# Fitting an antibody Fv to a glyoxalase

The target is a glyoxalase from Tessaracoccus, possibly a single domain of it: MRIAMVSIHVTEPAHAYRFYTEVLGFETSLALPESDVFVVNAPGQDLGLLLEPSDSALGEEYRSGLRAAGIPVLVMSTDTLFSDIERLRAEGVHFVGDVFRDASGEAINFSDSVGNLIQLHQGAL

The starting binder is an antibody Fv: VH: EVQLVESGGGLVQPGGSLRLSCAASEITFSDYRMRWVRQAPGKGLEWVSDIYPSGSTYYADSVKGRFSISRDNSKNTMYLQMSDLRAEDTAVYYCARRSRSLAGGMDVWGQGTTVTVSS VL: DIQMTQSPASLSASVGDRVTISCQASQDFYIFVNWYQHKPGRAPKLLIFDTDKLHTGVPSRFSGSGSGTHFTLTISSLQPEDIATYYCLQVYDDVATFGGGTKVEIK

Modelled complex:
């Protein structure tokens, strides 16, 4: 059994699609612009990320609540944290706070520009 | 075609209150994010407030705590309750529909209603 | 707190001229802009969305471009009906901010 798809809520799905593919380098699993439906995946990862519009009461409360609390909606793993930070800063990605360390490794949060914080993490999860 | 019509503008004294309405003519009003934008005399456009289909609300810092946006989907109407009005709130107030497929672009606007805050 | 500095505040150009209007963001964040045209006595009109996409029914002489902190609206050949004030609107997360506007006139 594997997780085939998860979803996050975004303020603007069409713009989120550009951010995740053009800035983060994710691949397209499904793009139906007329229906405002976008699914992306990290390169080489068979897991769909559905970029859902944040218009329902539950979805908007979840997205905005996490954002206000400073809680990342998603954790991304990397083996090259500091070079990824340098590259993403050059693309204009907004990193929130400094790199922090705990027993699991090193991490930093960044904004996806569409209403979420994403954690970029290096180490043992 | 879709039309938005603002109403409720007028003359009000400083510290007073006023409620603006924005009526939609023939759309699925409940599906759309809605926005108020204002323009003071001789000034540019300024975002005032948003309301989502969920009922979630967002405000510019200049009006936060004094203005309250709401919607009544059964009447296809959005409201802006303005309280503690100040001279700088004098403006033409527009309502607009935001479209997700246009990256939140405002593709339908009303013609505006004028609010004057004066002694 | 992203502020948008729009320049120039006004310009005059001849019919047929190429006109470029700029918006500069105060933060080096990944943002996008929408562009609006506002004529006196009328409601504003959407021209460009998501930085560089032309809205349906807008003449192809309008185009948008930009990234990072700098964004432009270009009118490739100015027409008499293009007399208006033009505004950029930056979008970042769930917050939006207008530029100060650029008034375009015909010489």
């Amino acid at each position: 059994m594997r997780i085939a798809m998860v979803s996050i809520h975004v303020t603007e799905p069409a713009h989120a699609y550009r951010f995740y593919t053009e800035v983060l380098g994710f691949e397209t699993s499904l793009a139906l612009p007329e229906s405002d439906v976008f699914v992306v995946n990290a390169p080489g990862q068979d897991l769909g990320l559905l970029l859902e519009p944040s218009d329902s009461a539950l979805g908007e409360e979840y997205r905005s609540g996490l954002r206000a609390a400073g809680i990342p909606v998603l954790v991304m793993s990397t083996d090259t944290l500091f070079s990824d930070i340098e590259r993403l800063r050059a693309e204009g990605v907004h990193f929130v706070g400094d790199v922090f360390r705990d027993a699991s490794g090193e991490a930093i949060n960044f904004s996806d520009s569409v209403g979420n914080l994403i954690q970029l993490h290096q180490g043992a999860l | 075609e879709v039309q938005l019509v603002e109403s409720g503008g007028g003359l009000v004294q400083p510290g007073g209150s006023l409620r603006l309405s924005c009526a939609a003519s023939e759309i699925t009003f409940s599906d759309y994010r809605m926005r108020w934008v204002r323009q003071a005399p001789g000034k540019g456009l300024e975002w005032v407030s948003d309301i989502y289909p969920s009922g979630s609300t967002y405000y510019a810092d200049s009006v936060k705590g004094r203005f309250s946006i709401s919607r009544d989907n059964s009447k296809n109407t959005m409201y802006l309750q303005m309280s503690d009005l100040r001279a700088e709130d004098t403006a033409v107030y527009y309502c607009a529909r935001r479209s997700r497929s246009l990256a939140g672009g405002m593709d339908v606007w009303g013609q505006g209603t004028t609010v004057t805050v004066s002694s | 707190d992203i502020q948008m500095t729009q320049s120039p505040a006004s310009l005059s150009a001849s019919v047929g001229d190429r006109v470029t209007i700029s918006c500069q963001a105060s933060q080096d964040f990944y943002i996008f802009v929408n562009w609006y045209q506002h004529k006196p006595g009328r409601a504003p009109k959407l021209l460009i969305f998501d930085t560089d996409k032309l809205h349906t029914g807008v003449p192809s002489r309008f185009s948008g471009s930009g990234s990072g902190t700098h964004f432009t609206l270009t009118i490739s050949s100015l027409q008499p009906e293009d007399i208006a004030t033009y505004y950029c609107l930056q979008v970042y997360d769930d917050v939006a901010t207008f530029g100060g506007g650029t008034k375009v006139e015909i010489k």

Numbering is sequential along each chain. Binder residues are marked VH or VL, and all others belong to the target. Every structure and effect on binding here comes from computational prediction, not from experiment.

## The site

On one side of the site, VH Arg33, Arg98 and Arg100 form salt bridges with an acidic patch made of target Glu12, Asp36 and Asp55. On the other, VL Tyr30 lies against target His15, Phe19 and Val23, while VL Asp50 and Asp52 pair with target Arg18. VL Tyr92 and Asp93 meet the target stretch from Ser111 to Gly115.

## The CDR3 loops and their neighbours

The first candidate changes VH proline 53 to glutamate, VL tyrosine 92 to leucine and VL aspartate 93 to methionine. With these swaps present, the binder's hold is predicted to loosen greatly. Originally, VH Pro53 rests on target Asp55, VL Tyr92 hydrogen-bonds to target His94 and Ser111, and VL Asp93 bonds to the backbone of target Val114 and Gly115. The variant has no reliable pose, but a new acid beside Asp55 and the loss of polar side chains could both hurt. The starting Fv remains the best design so far.

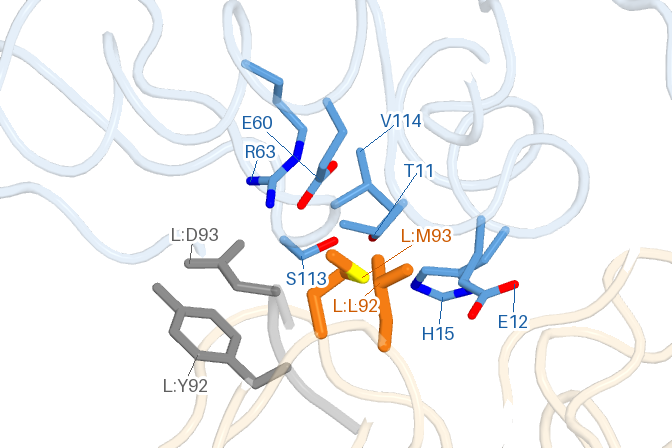
VL aspartate 93 to methionine and tyrosine 92 to leucine, overlaid on the earlier pose near target Thr11, Ser113 and Val114, with old side chains gray, new ones orange and target residues blue. These views use one predicted model apiece and draw its polar contacts as dashes; the discussion ignores those that don't recur across predictions.

The variant with VH arginine 100 to asparagine and VL aspartate 93 to valine loses much of its predicted affinity. VH Arg100 forms salt bridges with target Asp36 and Asp55, which neutral asparagine cannot reproduce. Valine's side chain, likewise, cannot accept hydrogen bonds from the target backbone. No dependable complex emerges, and either loss may be responsible.

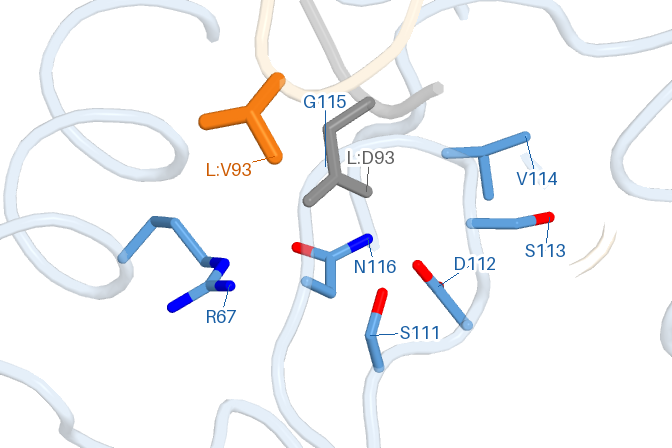
VL aspartate 93 to valine, overlaid on the earlier pose beside target Ser111 through Asn116.

Modelled binding with VH arginine 100 to tyrosine and VL lysine 53 to leucine worsens sharply. VL Lys53 sits near the like charge of target Arg18, so leucine could ease a repulsion, but tyrosine takes a positive charge away from the acidic patch. That cost may dominate, although the variant cannot be placed with confidence.

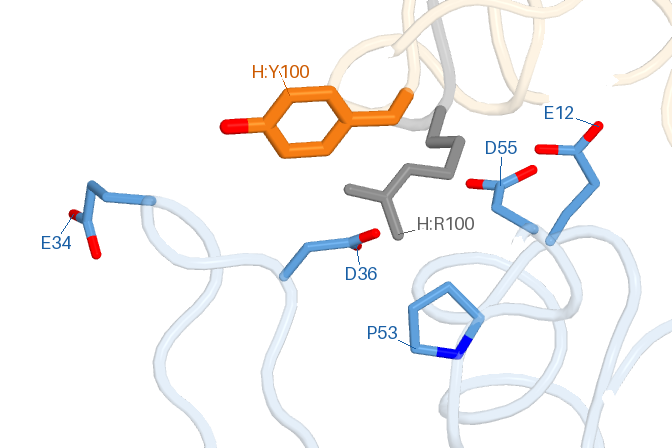
VH arginine 100 to tyrosine, overlaid on the earlier pose near target Asp36, Pro53 and Asp55.

## VH around target Glu12 and Glu60

Next come VH tyrosine 52 to serine, alanine 103 to histidine and glycine 104 to histidine. Provided all are present, the hold is expected to loosen severely. Beforehand, VH Tyr52 only grazes target Thr11, Ser54, Asp55 and Glu60. VH Ala103 brushes target Glu12, which hydrogen-bonds to the VH Gly104 backbone. Bulky histidines may crowd this turn, but there is no trustworthy pose to confirm it.

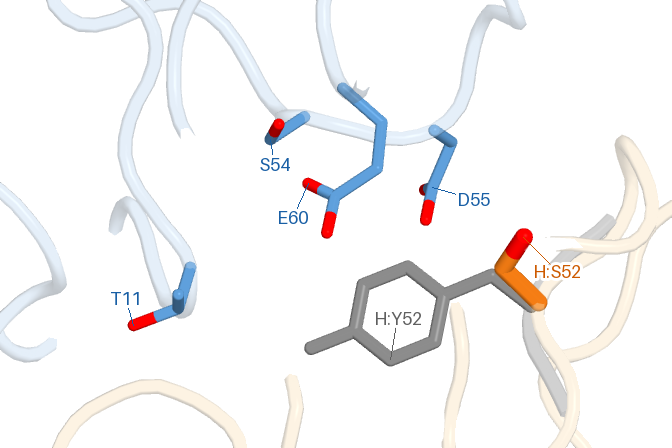
VH tyrosine 52 to serine, overlaid on the earlier pose with target Thr11, Ser54, Asp55 and Glu60.

The candidate carrying VH tyrosine 52 to asparagine and glycine 104 to lysine loses a great deal of computed affinity. Lysine could in principle pair with target Glu12, yet no clear binding arrangement appears. This candidate and the previous one both remove the ring and the glycine, so either might help shape the VH loops.

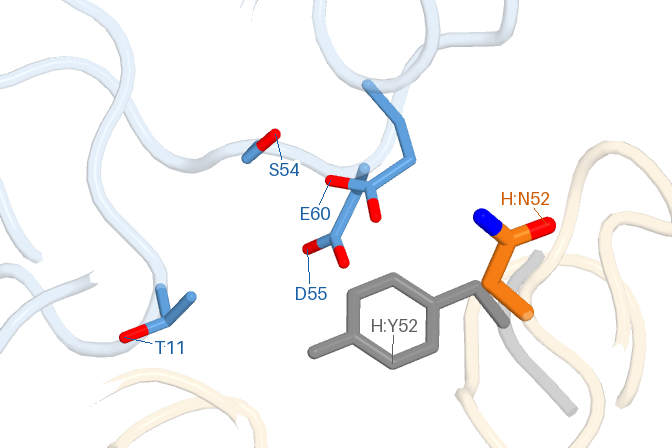
VH tyrosine 52 to asparagine, overlaid on the earlier pose with target Thr11, Ser54, Asp55 and Glu60.

## Aromatic and charged contacts across both chains

Predicted binding with VH tyrosine 52 to threonine, VL phenylalanine 29 to leucine and VL tyrosine 30 to phenylalanine worsens. VL Leu29 still meets target His94, VL Phe30 keeps the tyrosine's contacts and adds target Arg18, and VH Thr52 settles against target Glu60. However, VH Arg33 loses its bonds to target Thr11, Glu12 and Asp55. One reading is that VH Tyr52 normally holds this arginine in position.

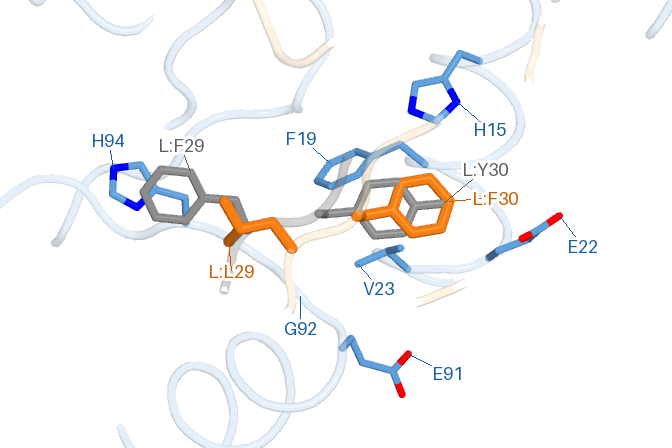
VL tyrosine 30 to phenylalanine and phenylalanine 29 to leucine, with target His15, Phe19, Val23 and His94.

Once VH tyrosine 58 to tryptophan, VL phenylalanine 29 to leucine and VL tyrosine 92 to alanine are in place, the modelled hold loosens drastically. The swaps remove the tyrosines that hydrogen-bond to target Glu60, His94 and Ser111, and alanine offers little to press against target Ser113. With the new pose uncertain, these are only plausible causes.

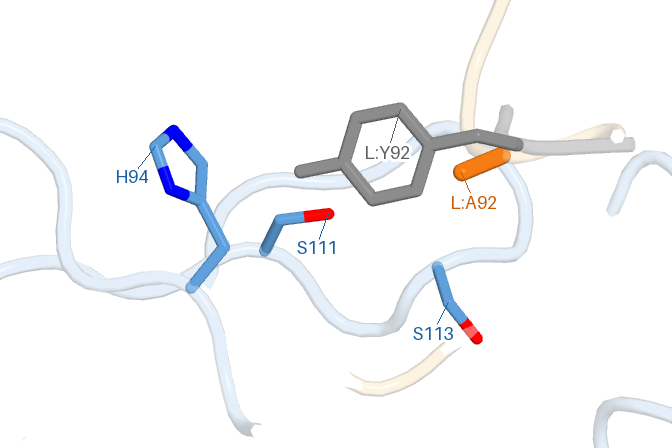
VL tyrosine 92 to alanine, with target His94, Ser111 and Ser113.

The variant combining VH arginine 33 to tyrosine, VH arginine 100 to asparagine and VL tyrosine 92 to serine suffers a large drop in predicted affinity. Both arginines previously pair with target Asp55, and serine lacks the reach of VL Tyr92. No convincing complex forms, perhaps because the acidic patch loses much of its countercharge.

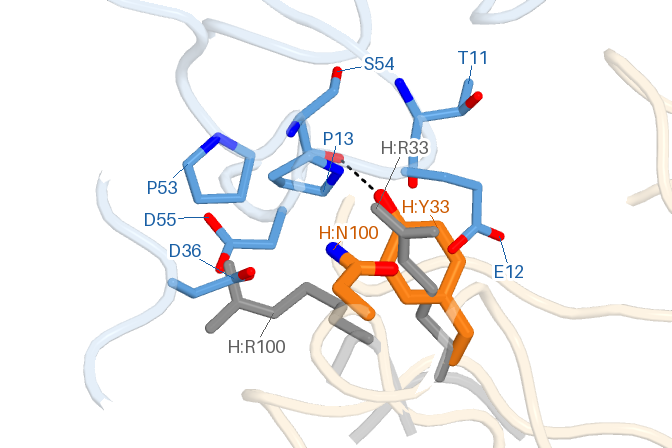
VH arginine 100 to asparagine and arginine 33 to tyrosine, with target Glu12, Asp36 and Asp55.

Binding with VH arginine 33 to asparagine and tyrosine 52 to aspartate is computed to be far weaker. A partner of target Glu12 and Asp55 disappears, and a negative charge arrives near target Asp55 and Glu60. Repulsion is a reasonable inference, though the pose is unresolved. The starting Fv is still the best design so far.

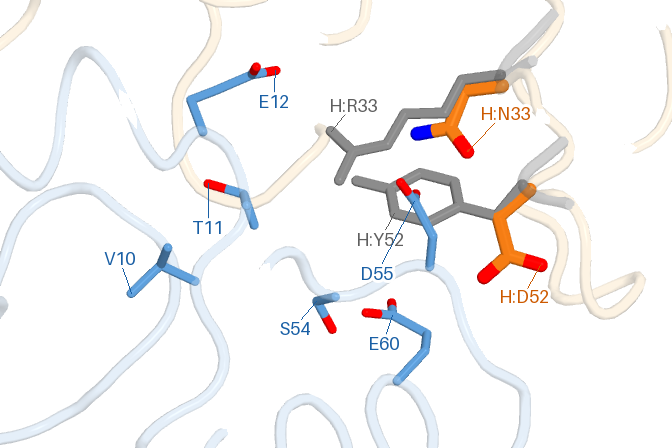
VH arginine 33 to asparagine and tyrosine 52 to aspartate, overlaid on the earlier pose near target Glu12, Asp55 and Glu60.

## CDR-L1 and the target helix

Provided VH leucine 102 to serine, VL aspartate 28 to threonine and VL tyrosine 30 to phenylalanine are present, the hold is predicted to tighten. VL Phe30 retains packing against target Phe19 and Val23 and the backbone bond to target Gly92. Before and after, VL position 28 only skims Gly92, and VH position 102 makes no lasting contact. Some interactions vanish, including the salt bridge from VL Asp94 to target Arg63, so the contacts do not explain the gain. VL Phe30 also appeared in an earlier, poorer candidate and cannot be credited alone. All three swaps are carried forward.

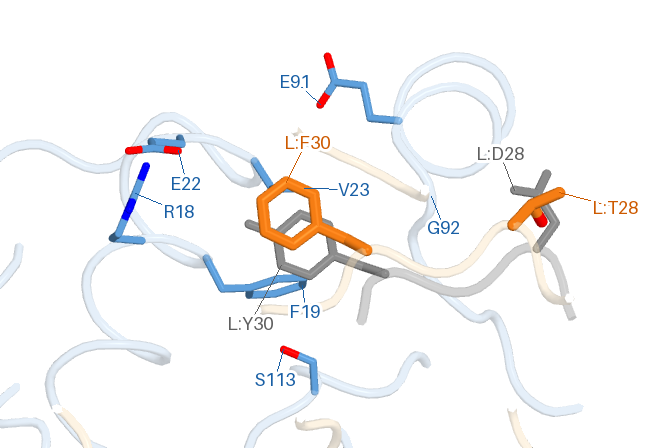
VL tyrosine 30 to phenylalanine and aspartate 28 to threonine, with target Phe19, Val23 and Gly92.

Built on that design, the variant with VL phenylalanine 29 to isoleucine and phenylalanine 32 to isoleucine gains predicted affinity. VL Ile29 eases away from target His94, and VL Ile32 keeps target His15 but gives up Arg18. Target His15 also exchanges contact with VL Val91 for VL Phe30. Farther off, VH Ser56 gains a hydrogen bond to target Glu60, and VH Arg100 packs against target Asp36. The smaller side chains may let the whole Fv seat better. This becomes the best design so far.

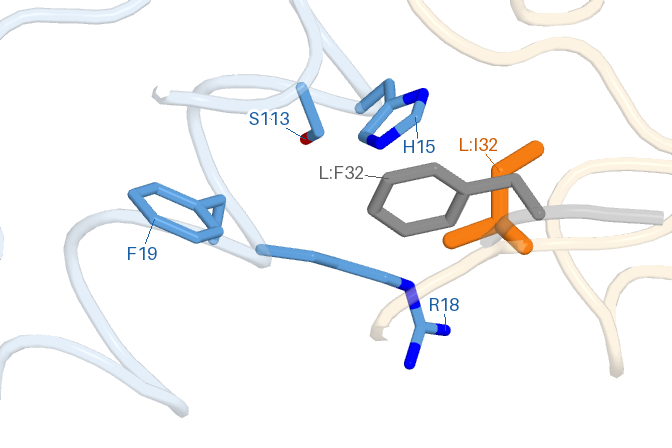
VL phenylalanine 32 to isoleucine, with target His15, Arg18, Phe19 and Ser113.

Modelled binding with VL isoleucine 29 to valine, phenylalanine 30 to histidine and aspartate 52 to asparagine worsens greatly. VL Val29 stays peripheral. VL His30 keeps target Val23 and makes a backbone hydrogen bond with His15, but loses the phenylalanine's other packing and its bond to target Gly92. VL Asn52 cannot sustain the salt bridge to target Arg18. The more polar ring and the missing charge may both contribute, and the swaps are dropped.

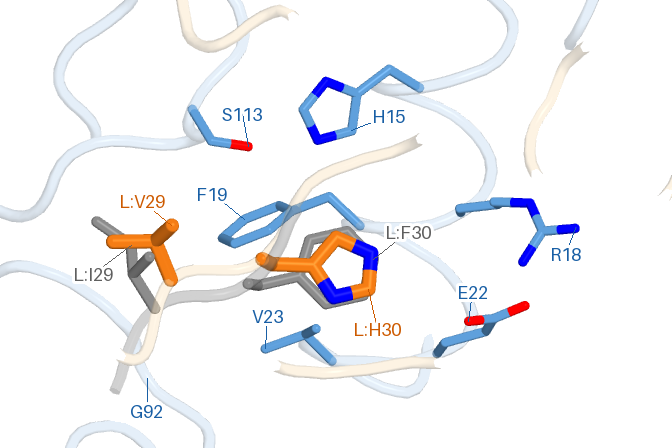
VL phenylalanine 30 to histidine and isoleucine 29 to valine, with target His15, Phe19, Val23 and Gly92.

## Target Arg18 and the polar contacts

With VH arginine 33 to glutamine, VH serine 54 to glycine and VL aspartate 50 to glycine present, the expected hold is far looser than in the best design so far. There, VH Arg33 pairs with target Glu12 and Asp55, and VL Asp50 with target Arg18, so both sides of the interface lose a charge. Glycine might also unsettle the backbone bond from VH position 54 to target Asp55. The pose is too doubtful to say more.

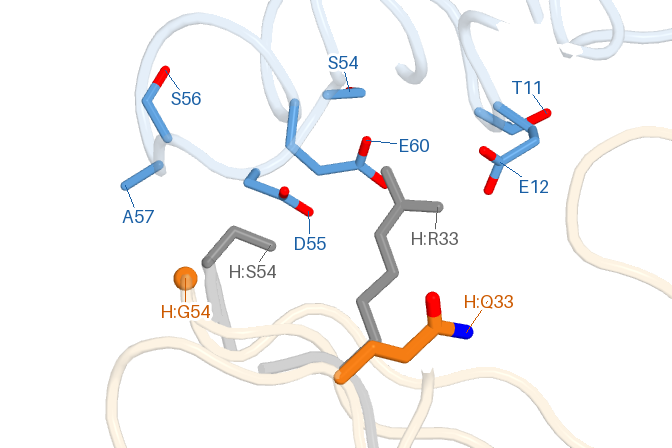
VH serine 54 to glycine and arginine 33 to glutamine, overlaid on the earlier pose near target Glu12, Asp55 and Glu60.

The candidate with VL aspartate 50 to histidine, aspartate 52 to tyrosine and aspartate 93 to threonine loses predicted affinity heavily. It strips target Arg18 of its acidic partners and removes the carboxylate facing the backbone of target Val114 and Gly115. These losses could explain why it finds no settled position, and it is not kept.

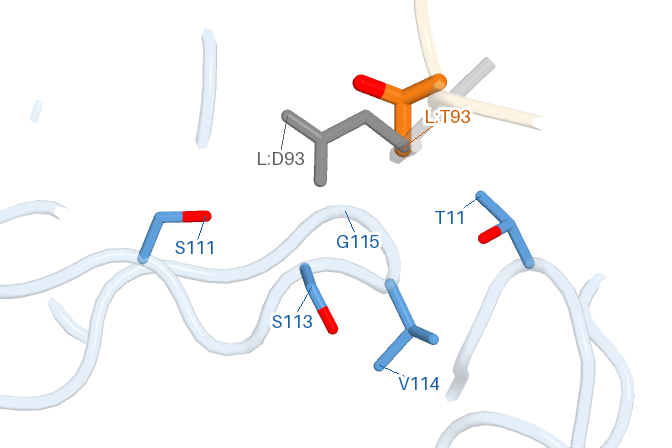
VL aspartate 93 to threonine, overlaid on the earlier pose near target Thr11, Ser113, Val114 and Gly115.

## The whole interface

The best design overall is: VH: EVQLVESGGGLVQPGGSLRLSCAASEITFSDYRMRWVRQAPGKGLEWVSDIYPSGSTYYADSVKGRFSISRDNSKNTMYLQMSDLRAEDTAVYYCARRSRSSAGGMDVWGQGTTVTVSS VL: DIQMTQSPASLSASVGDRVTISCQASQTIFIIVNWYQHKPGRAPKLLIFDTDKLHTGVPSRFSGSGSGTHFTLTISSLQPEDIATYYCLQVYDDVATFGGGTKVEIK

It carries VH Ser102 and VL Thr28, Ile29, Phe30 and Ile32. Its interface is confidently modelled, and it is predicted to bind far better than the starting Fv.

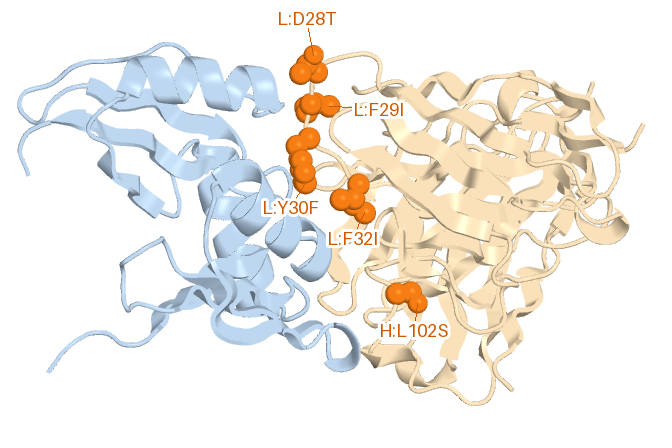
The final complex, with the target pale blue, the binder pale orange and side chains that differ from the start as orange spheres.

The predictions favor a binder that matches this target's charges: arginines at VH 33, 98 and 100 against the acidic patch, and aspartates at VL 50 and 52 against target Arg18. They favor nonpolar packing on the helix, with phenylalanine at VL 30 flanked by isoleucines at VL 29 and 32. Hydrogen bonding completes the fit, from VH Ser56 and Tyr58 to target Glu60, and from VL Tyr92 and Asp93 to the target stretch from Ser111 to Gly115.

The predictions disfavor neutralizing the paired charges, replacing VL Tyr92 or Asp93, shrinking VH Tyr52, enlarging VH Gly104 and placing histidine at VL 30. Because every candidate combines swaps, each of these single-position preferences remains an inference.